# Nanobody design against a DUF732 domain-containing protein from Mycobacterium paragordonae

Target sequence: MVAGSAYADPVENAPADGVDTSSPSYQLGYHQTFSDYEIVASRMRAEGFGLEDIEISGRVDAVCANEAQSVQSTPELTGPEFMRGCADAVESLVQAKIAS

Starting nanobody, numbered sequentially rather than by an antibody scheme: QVQLVQSGGGLVQAGGSLRLSCAASVRNFRPVYVGWYRQAPGKQRELVADIRGRGSPNYADSGKGRFTISRDNAKNTVYLQMNRLKPEDTAVYYCHAEFALLVGGEAWGQGTQVTVSS

This is the structural model for those sequences.
């Protein structure tokens, strides 16, 4: 539906498999990963690295396993929805040209 | 955990050369810091040479002009070329790396003995 305000759909396109992007697990995975890798990217840029060196899209499984392991206060939130949120954050960082 | 495996040490006559190697266990080895340190018996570990990021190498006075740090990203390896070696260079040499992409952390090599005979 493109009539009216349909162009302002949520940042993520409608979930393909019914993933609840409003769930606490998804939100934790997304925002923790995005924030951590903004910091990593900023640090690497300060040390003279370029976008091509800040490569995370080819290692999403490793990135997201590390992000899940870092959760201390709510480990029950690191299931499949967390992993999807983390993967979406990686994609967002690539789209924003913060990482590659 | 990242492991750094060292090689290339040994016994050499004064005036000779050695190249130390430090190979990482991970692919896409992109440390934000790499350094070579040495420790002689009874002395504190001291910096020999390092590189931060994509910046220029920095050398301690003890090896400046004789030592060269370099890296080969394709082999995930860092090197220390040591020329015109002196008996005073005798020590155990260690490589050290700090990482960002692996969510922080650091690693040290196991150490390699360099002995320079007069």
């Amino acid at each position: 539906m493109v009539a009216g305000s349909a162009y302002a759909d949520p940042v993520e396109n409608a979930p393909a498999d019914g993933v609840d992007t409003s769930s606490p697990s998804y939100q934790l995975g997304y925002h923790q990963t995005f924030s951590d890798y903004e910091i990593v990217a900023s640090r690497m840029r300060a040390e003279g690295f370029g976008l091509e060196d800040i490569e995370i899209s080819g290692r999403v499984d490793a990135v997201c396993a590390n992000e899940a392991q870092s959760v201390q206060s709510t480990p029950e939130l690191t299931g499949p929805e967390f992993m999807r949120g983390c993967a979406d954050a990686v994609e967002s960082l690539v789209q924003a040209k913060i990482a590659s | 955990q990242v492991q750094l495996v060292q090689s290339g040490g040994g016994l050499v006559q004064a005036g000779g050369s050695l190249r130390l190697s430090c190979a990482a266990s991970v692919r896409n080895f992109r440390p934000v810091y790499v350094g070579w340190y040495r420790q002689a018996p009874g002395k504190q570990r001291e910096l020999v040479a390092d590189i931060r990021g994509r910046g220029s190498p920095n050398y301690a006075d003890s090896g400046k002009g004789r030592f060269t740090i370099s890296r080969d990203n394709a082999k995930n390896t860092v090197y220390l070329q040591m020329n015109r070696l002196k008996p005073e260079d005798t020590a155990v040499y260690y490589c050290h790396a700090e990482f960002a992409l692996l969510v922080g952390g650091e690693a040290w090599g196991q150490g390699t003995q360099v002995t320079v005979s007069s």

All structures and binding effects described here are computed predictions, not laboratory measurements.

## Variant 1

Could Gly53→Arg boost the binder's affinity for the target?

Prediction: No, it likely reduces binding sharply. Gly53 in CDR2 only grazes the target's Glu47 and Phe49, and with arginine no reliable pose emerges. There may be no room for a long side chain.

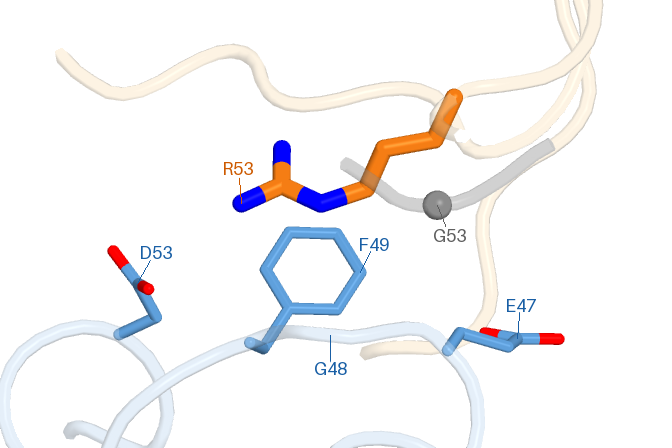
Gly53→Arg near target Glu47, Phe49 and Asp53, with the old side chain gray, the new one orange and target residues blue. These views use one predicted model apiece and draw its polar contacts as dashes; only those that persist from model to model count as bonds in the text.

## Variant 2

If Arg52→Ile were the only change, would binding remain the same?

Prediction: No, it would decrease. Arg52 in CDR2 rests against the target's Glu47, whereas isoleucine leaves the pose uncertain. A positive side chain probably suits this acidic neighbor better.

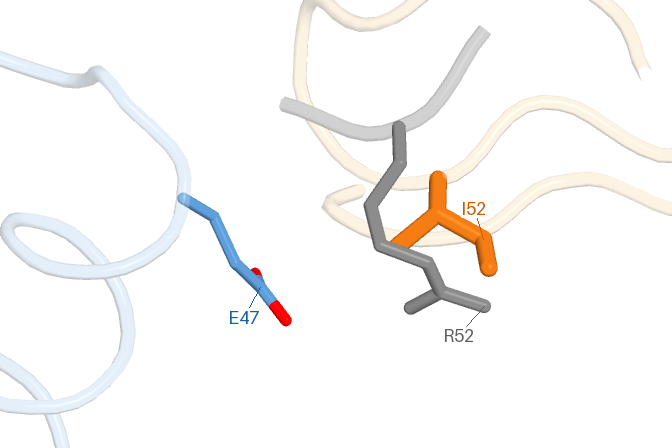
Arg52→Ile beside target Glu47.

## Variant 3

Could Ala100→Pro give the binder a tighter hold?

Prediction: Yes, a tighter hold. Both residues pack against the target's Met44, but proline may stiffen CDR3 in a useful shape. The binder's Tyr33 gains packing and a hydrogen bond with Glu47, and its Leu102 reaches Ala62, although its Arg54 loses a salt bridge to Asp53. Pro100 is carried forward.

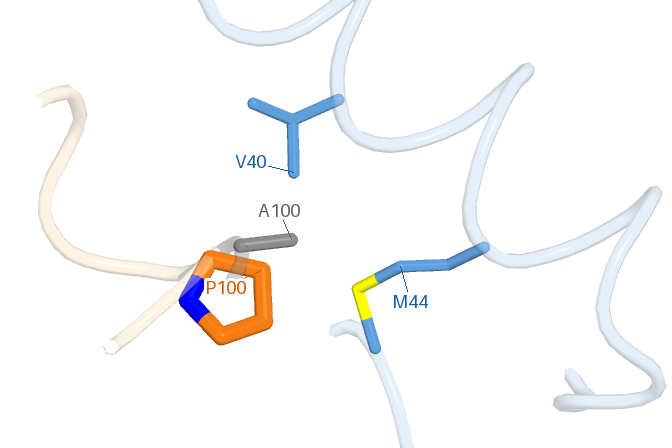
Ala100→Pro beside target Val40 and Met44.

## Variant 4

Could Pro31→Ile strengthen binding?

Prediction: Yes, it likely does. Pro31 in CDR1 only brushes the target's Met44, Phe49 and Asp53, while isoleucine packs against the first two. Covering this hydrophobic patch apparently outweighs a lost backbone hydrogen bond between binder Val103 and target Tyr37. Ile31 is kept.

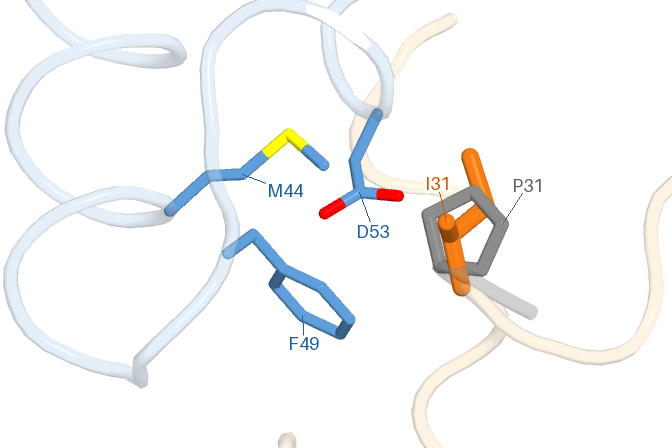
Pro31→Ile near target Met44, Phe49 and Asp53.

## Variant 5

If Ile31→Leu + Leu102→Phe were the only differences from the best design so far, would binding remain the same?

Prediction: No, it would fall steeply. Leu31 keeps the target's Phe49 but trades Met44 for Asp53. In CDR3, Phe102 retains leucine's contacts with Arg59, Ala62 and Val63 and adds Asn66. Losing Met44 may matter, but neither replacement can be blamed alone.

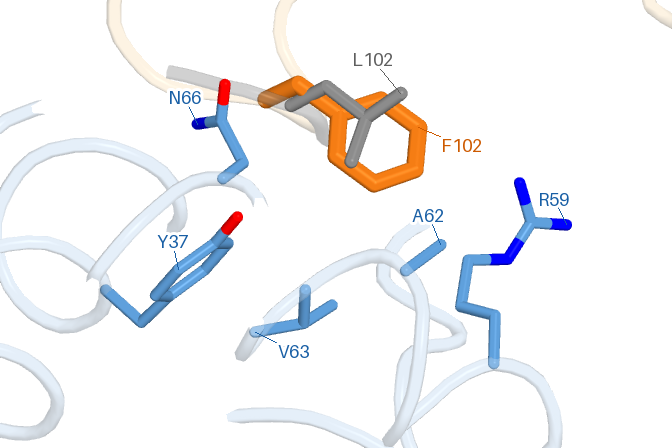
Leu102→Phe near target Arg59, Ala62, Val63 and Asn66.

## Variant 6

Could Leu102→Pro tighten the binder's grip?

Prediction: No, the grip is far looser. The pose shifts, putting proline against the target's Asp36 and Ile39 instead of Arg59, Ala62 and Val63. Despite new packing elsewhere, binder Ile31 leaves Met44 and Phe49, and binder Arg30 loses its salt bridge to Asp53. Leucine seems to help anchor the orientation.

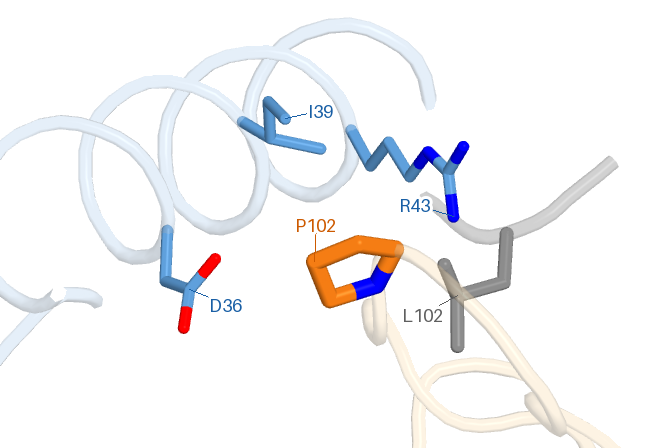
Leu102→Pro near target Asp36, Ile39 and Arg43, with the old binder laid onto the new pose.

## Variant 7

Could Leu101→Ile raise affinity?

Prediction: No, it likely lowers it. Both residues make a backbone hydrogen bond to the target's Tyr37 and pack against Met44, Ile54 and Ile56. Isoleucine also touches Glu55 and Arg59, so the contacts do not explain the decline.

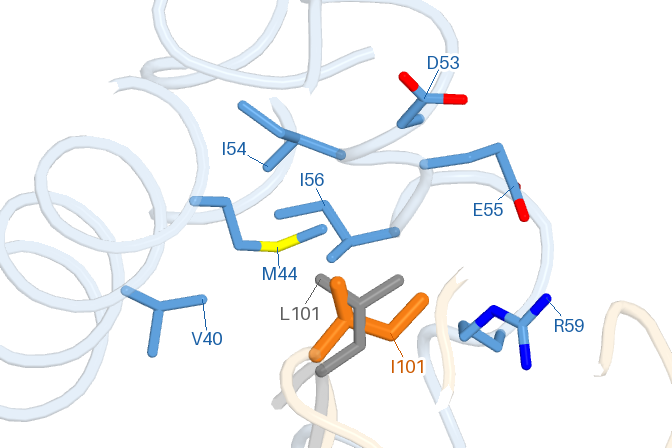
Leu101→Ile among target Met44, Ile54, Glu55, Ile56 and Arg59.

## Variant 8

With Tyr33→Ala as the only change, would binding stay level?

Prediction: No, it would drop greatly. Tyr33 in CDR1 lies against the target's Glu47 and hydrogen bonds to it. Alanine has neither the ring nor the hydroxyl, which may be why no dependable pose is found.

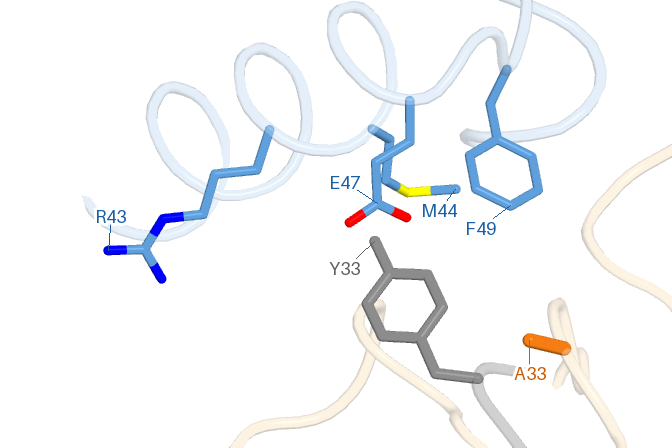
Tyr33→Ala near target Arg43, Met44, Glu47 and Phe49.

## Variant 9

Could Pro100→Arg give a firmer hold?

Prediction: No, a much weaker one. Proline sits against the target's Met44, while arginine yields no trustworthy pose. This spot appears to prefer compact, nonpolar residues such as proline or alanine.

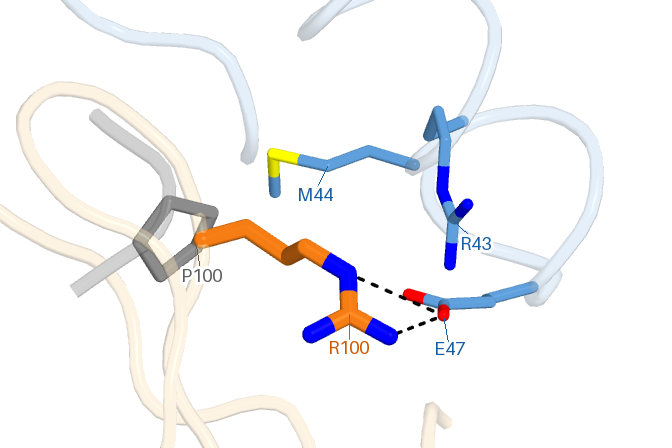
Pro100→Arg near target Arg43, Met44 and Glu47.

## Variant 10

Could Tyr33→Gln improve binding?

Prediction: No, it likely weakens binding greatly. Glutamine can form hydrogen bonds, yet it loses tyrosine's hold on the target's Glu47 and makes no lasting contact. Polarity alone seems insufficient without the ring's reach and rigidity.

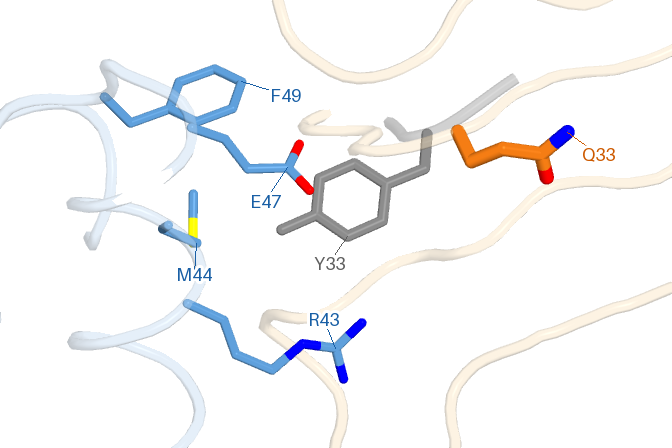
Tyr33→Gln near target Arg43, Met44, Glu47 and Phe49.

## Variant 11

If Phe99→Asp + Val103→Gln were the only differences from the best design so far, would binding remain the same?

Prediction: No, it would increase. In CDR3, Phe99 has no stable contact, whereas aspartate forms a salt bridge with the target's Arg59. Gln103 gives up valine's packing on Asp36 and Tyr37 but keeps the backbone hydrogen bond to Asn66. The binder's Arg27 also gains a salt bridge to Glu55, and its Ile31 reaches Asp53. Charge pairing may explain the gain, though the replacements' separate effects are unknown. Both are carried forward.

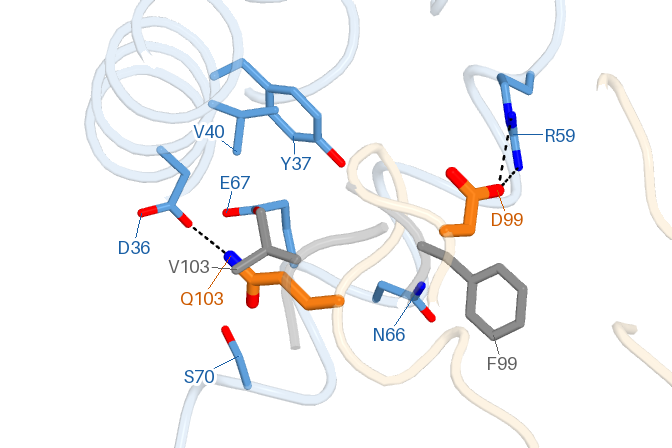
Phe99→Asp + Val103→Gln near target Asp36, Tyr37, Arg59 and Asn66.

## Variant 12

Could Tyr33→Lys secure a tighter hold?

Prediction: No, a looser hold. Despite its complementary charge, lysine does not take over tyrosine's contacts with the target's Glu47. The binder's Arg52 pairs with Glu47 instead, perhaps softening the loss. Binder Arg54 gains a hydrogen bond to Gly48 but loses its backbone bond to Glu47 and its salt bridge to Asp53, which the best design so far has regained.

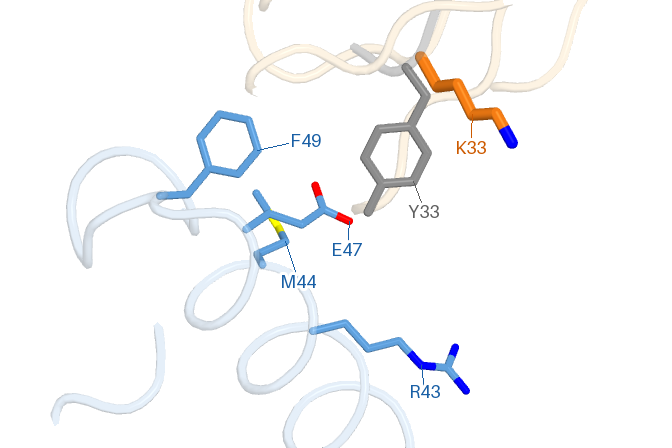
Tyr33→Lys near target Arg43, Met44, Glu47 and Phe49.

## Variant 13

Could Arg27→His boost affinity?

Prediction: No, binding likely stays level. Arg27 in CDR1 forms a salt bridge with the target's Glu55 but also lies against the positive Arg59. Histidine keeps only the packing on Arg59, so the lost attraction and relieved repulsion may cancel. Arg27 stays.

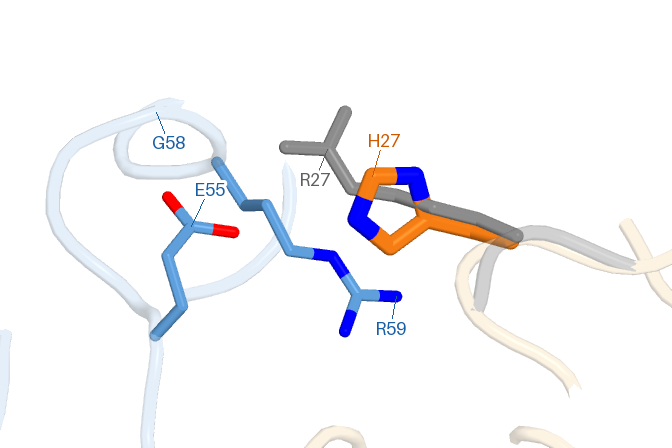
Arg27→His near target Glu55, Gly58 and Arg59.

## Variant 14

If Arg52→Phe were the sole change, would binding be unaffected?

Prediction: No, it would decrease. Arg52 now only skims the target's Glu47, and phenylalanine makes no persistent contact, though binder Arg54 gains a hydrogen bond to Gly48. As with isoleucine, removing positive charge near Glu47 may be the cost.

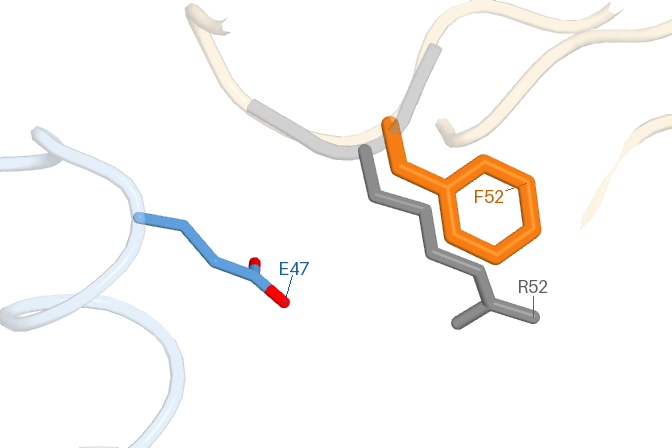
Arg52→Phe beside target Glu47.

## Variant 15

Could Gly53→Arg + Asp99→Glu give a tighter hold?

Prediction: No, a far looser one, with no reliable pose. The binder's Gly53 lies close to target Glu47 and Phe49, and its Asp99 pairs with Arg59. Arginine at 53 is already strongly disfavored alone in variant 1, so this says little about the longer acid at 99.

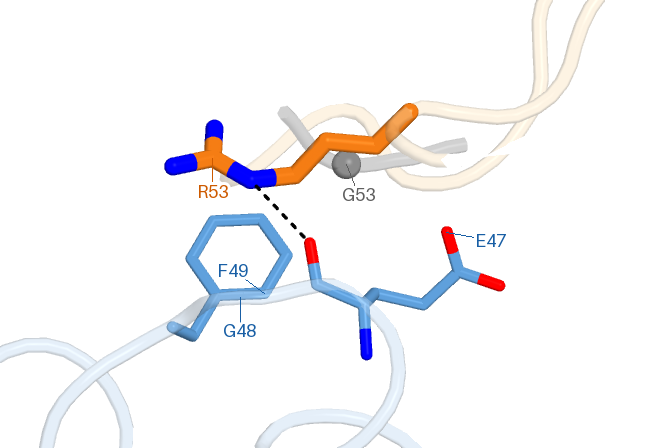
Gly53→Arg near target Glu47, Gly48 and Phe49.

## Variant 16

Could Ile31→Val enhance binding?

Prediction: No, binding likely stays about the same. Valine preserves isoleucine's packing against the target's Met44, Phe49 and Asp53, suggesting that their shared branching near the backbone matters more than one extra carbon. Ile31 stays.

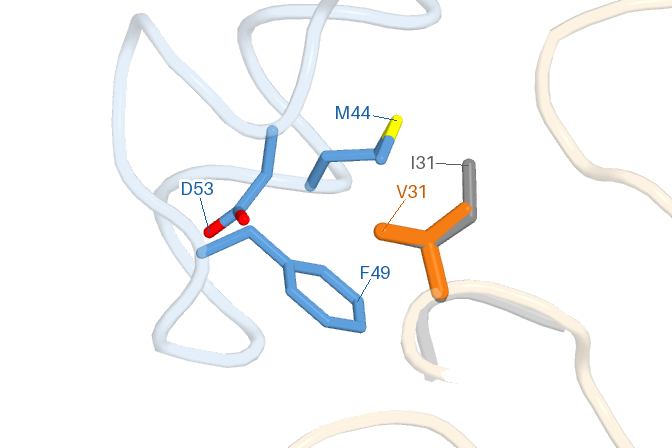
Ile31→Val against target Met44, Phe49 and Asp53.

## What the predictions favor

The best design overall is variant 11, carrying Pro31→Ile + Phe99→Asp + Ala100→Pro + Val103→Gln. It has a confidently modelled interface and is predicted to bind far better than the start.

Final sequence: QVQLVQSGGGLVQAGGSLRLSCAASVRNFRIVYVGWYRQAPGKQRELVADIRGRGSPNYADSGKGRFTISRDNAKNTVYLQMNRLKPEDTAVYYCHAEDPLLQGGEAWGQGTQVTVSS

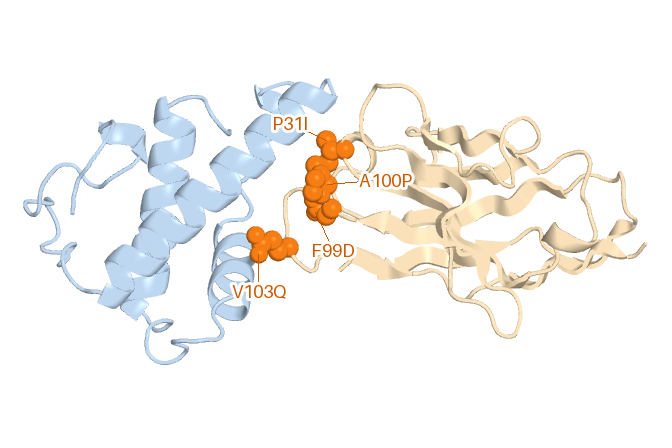
The final complex, with the target pale blue, the binder pale orange and side chains that differ from the start as orange spheres.

The predictions favor close-fitting nonpolar residues over the target's Met44, Phe49, Ile54 and Ile56: isoleucine or valine at binder position 31, proline at 100 and leucine at 101. Binder Leu102 covers the neighboring Ala62 and Val63, while the backbones of 101 and 103 hydrogen bond to target Tyr37 and Asn66.

Around this core, the target's Glu47 is best served by tyrosine at binder position 33, with arginine at 52 nearby. Binder Arg30 and Arg54 pair with target Asp53, and binder Asp99 with target Arg59. Binder position 27 accepts arginine or histidine.

The predictions disfavor arginine at binder positions 53 and 100, proline at 102, isoleucine at 101, hydrophobic replacements at 52, and alanine, glutamine or lysine at 33. Leu31 and Phe102 are disfavored as a pair. Extra contacts alone do not ensure stronger predicted binding.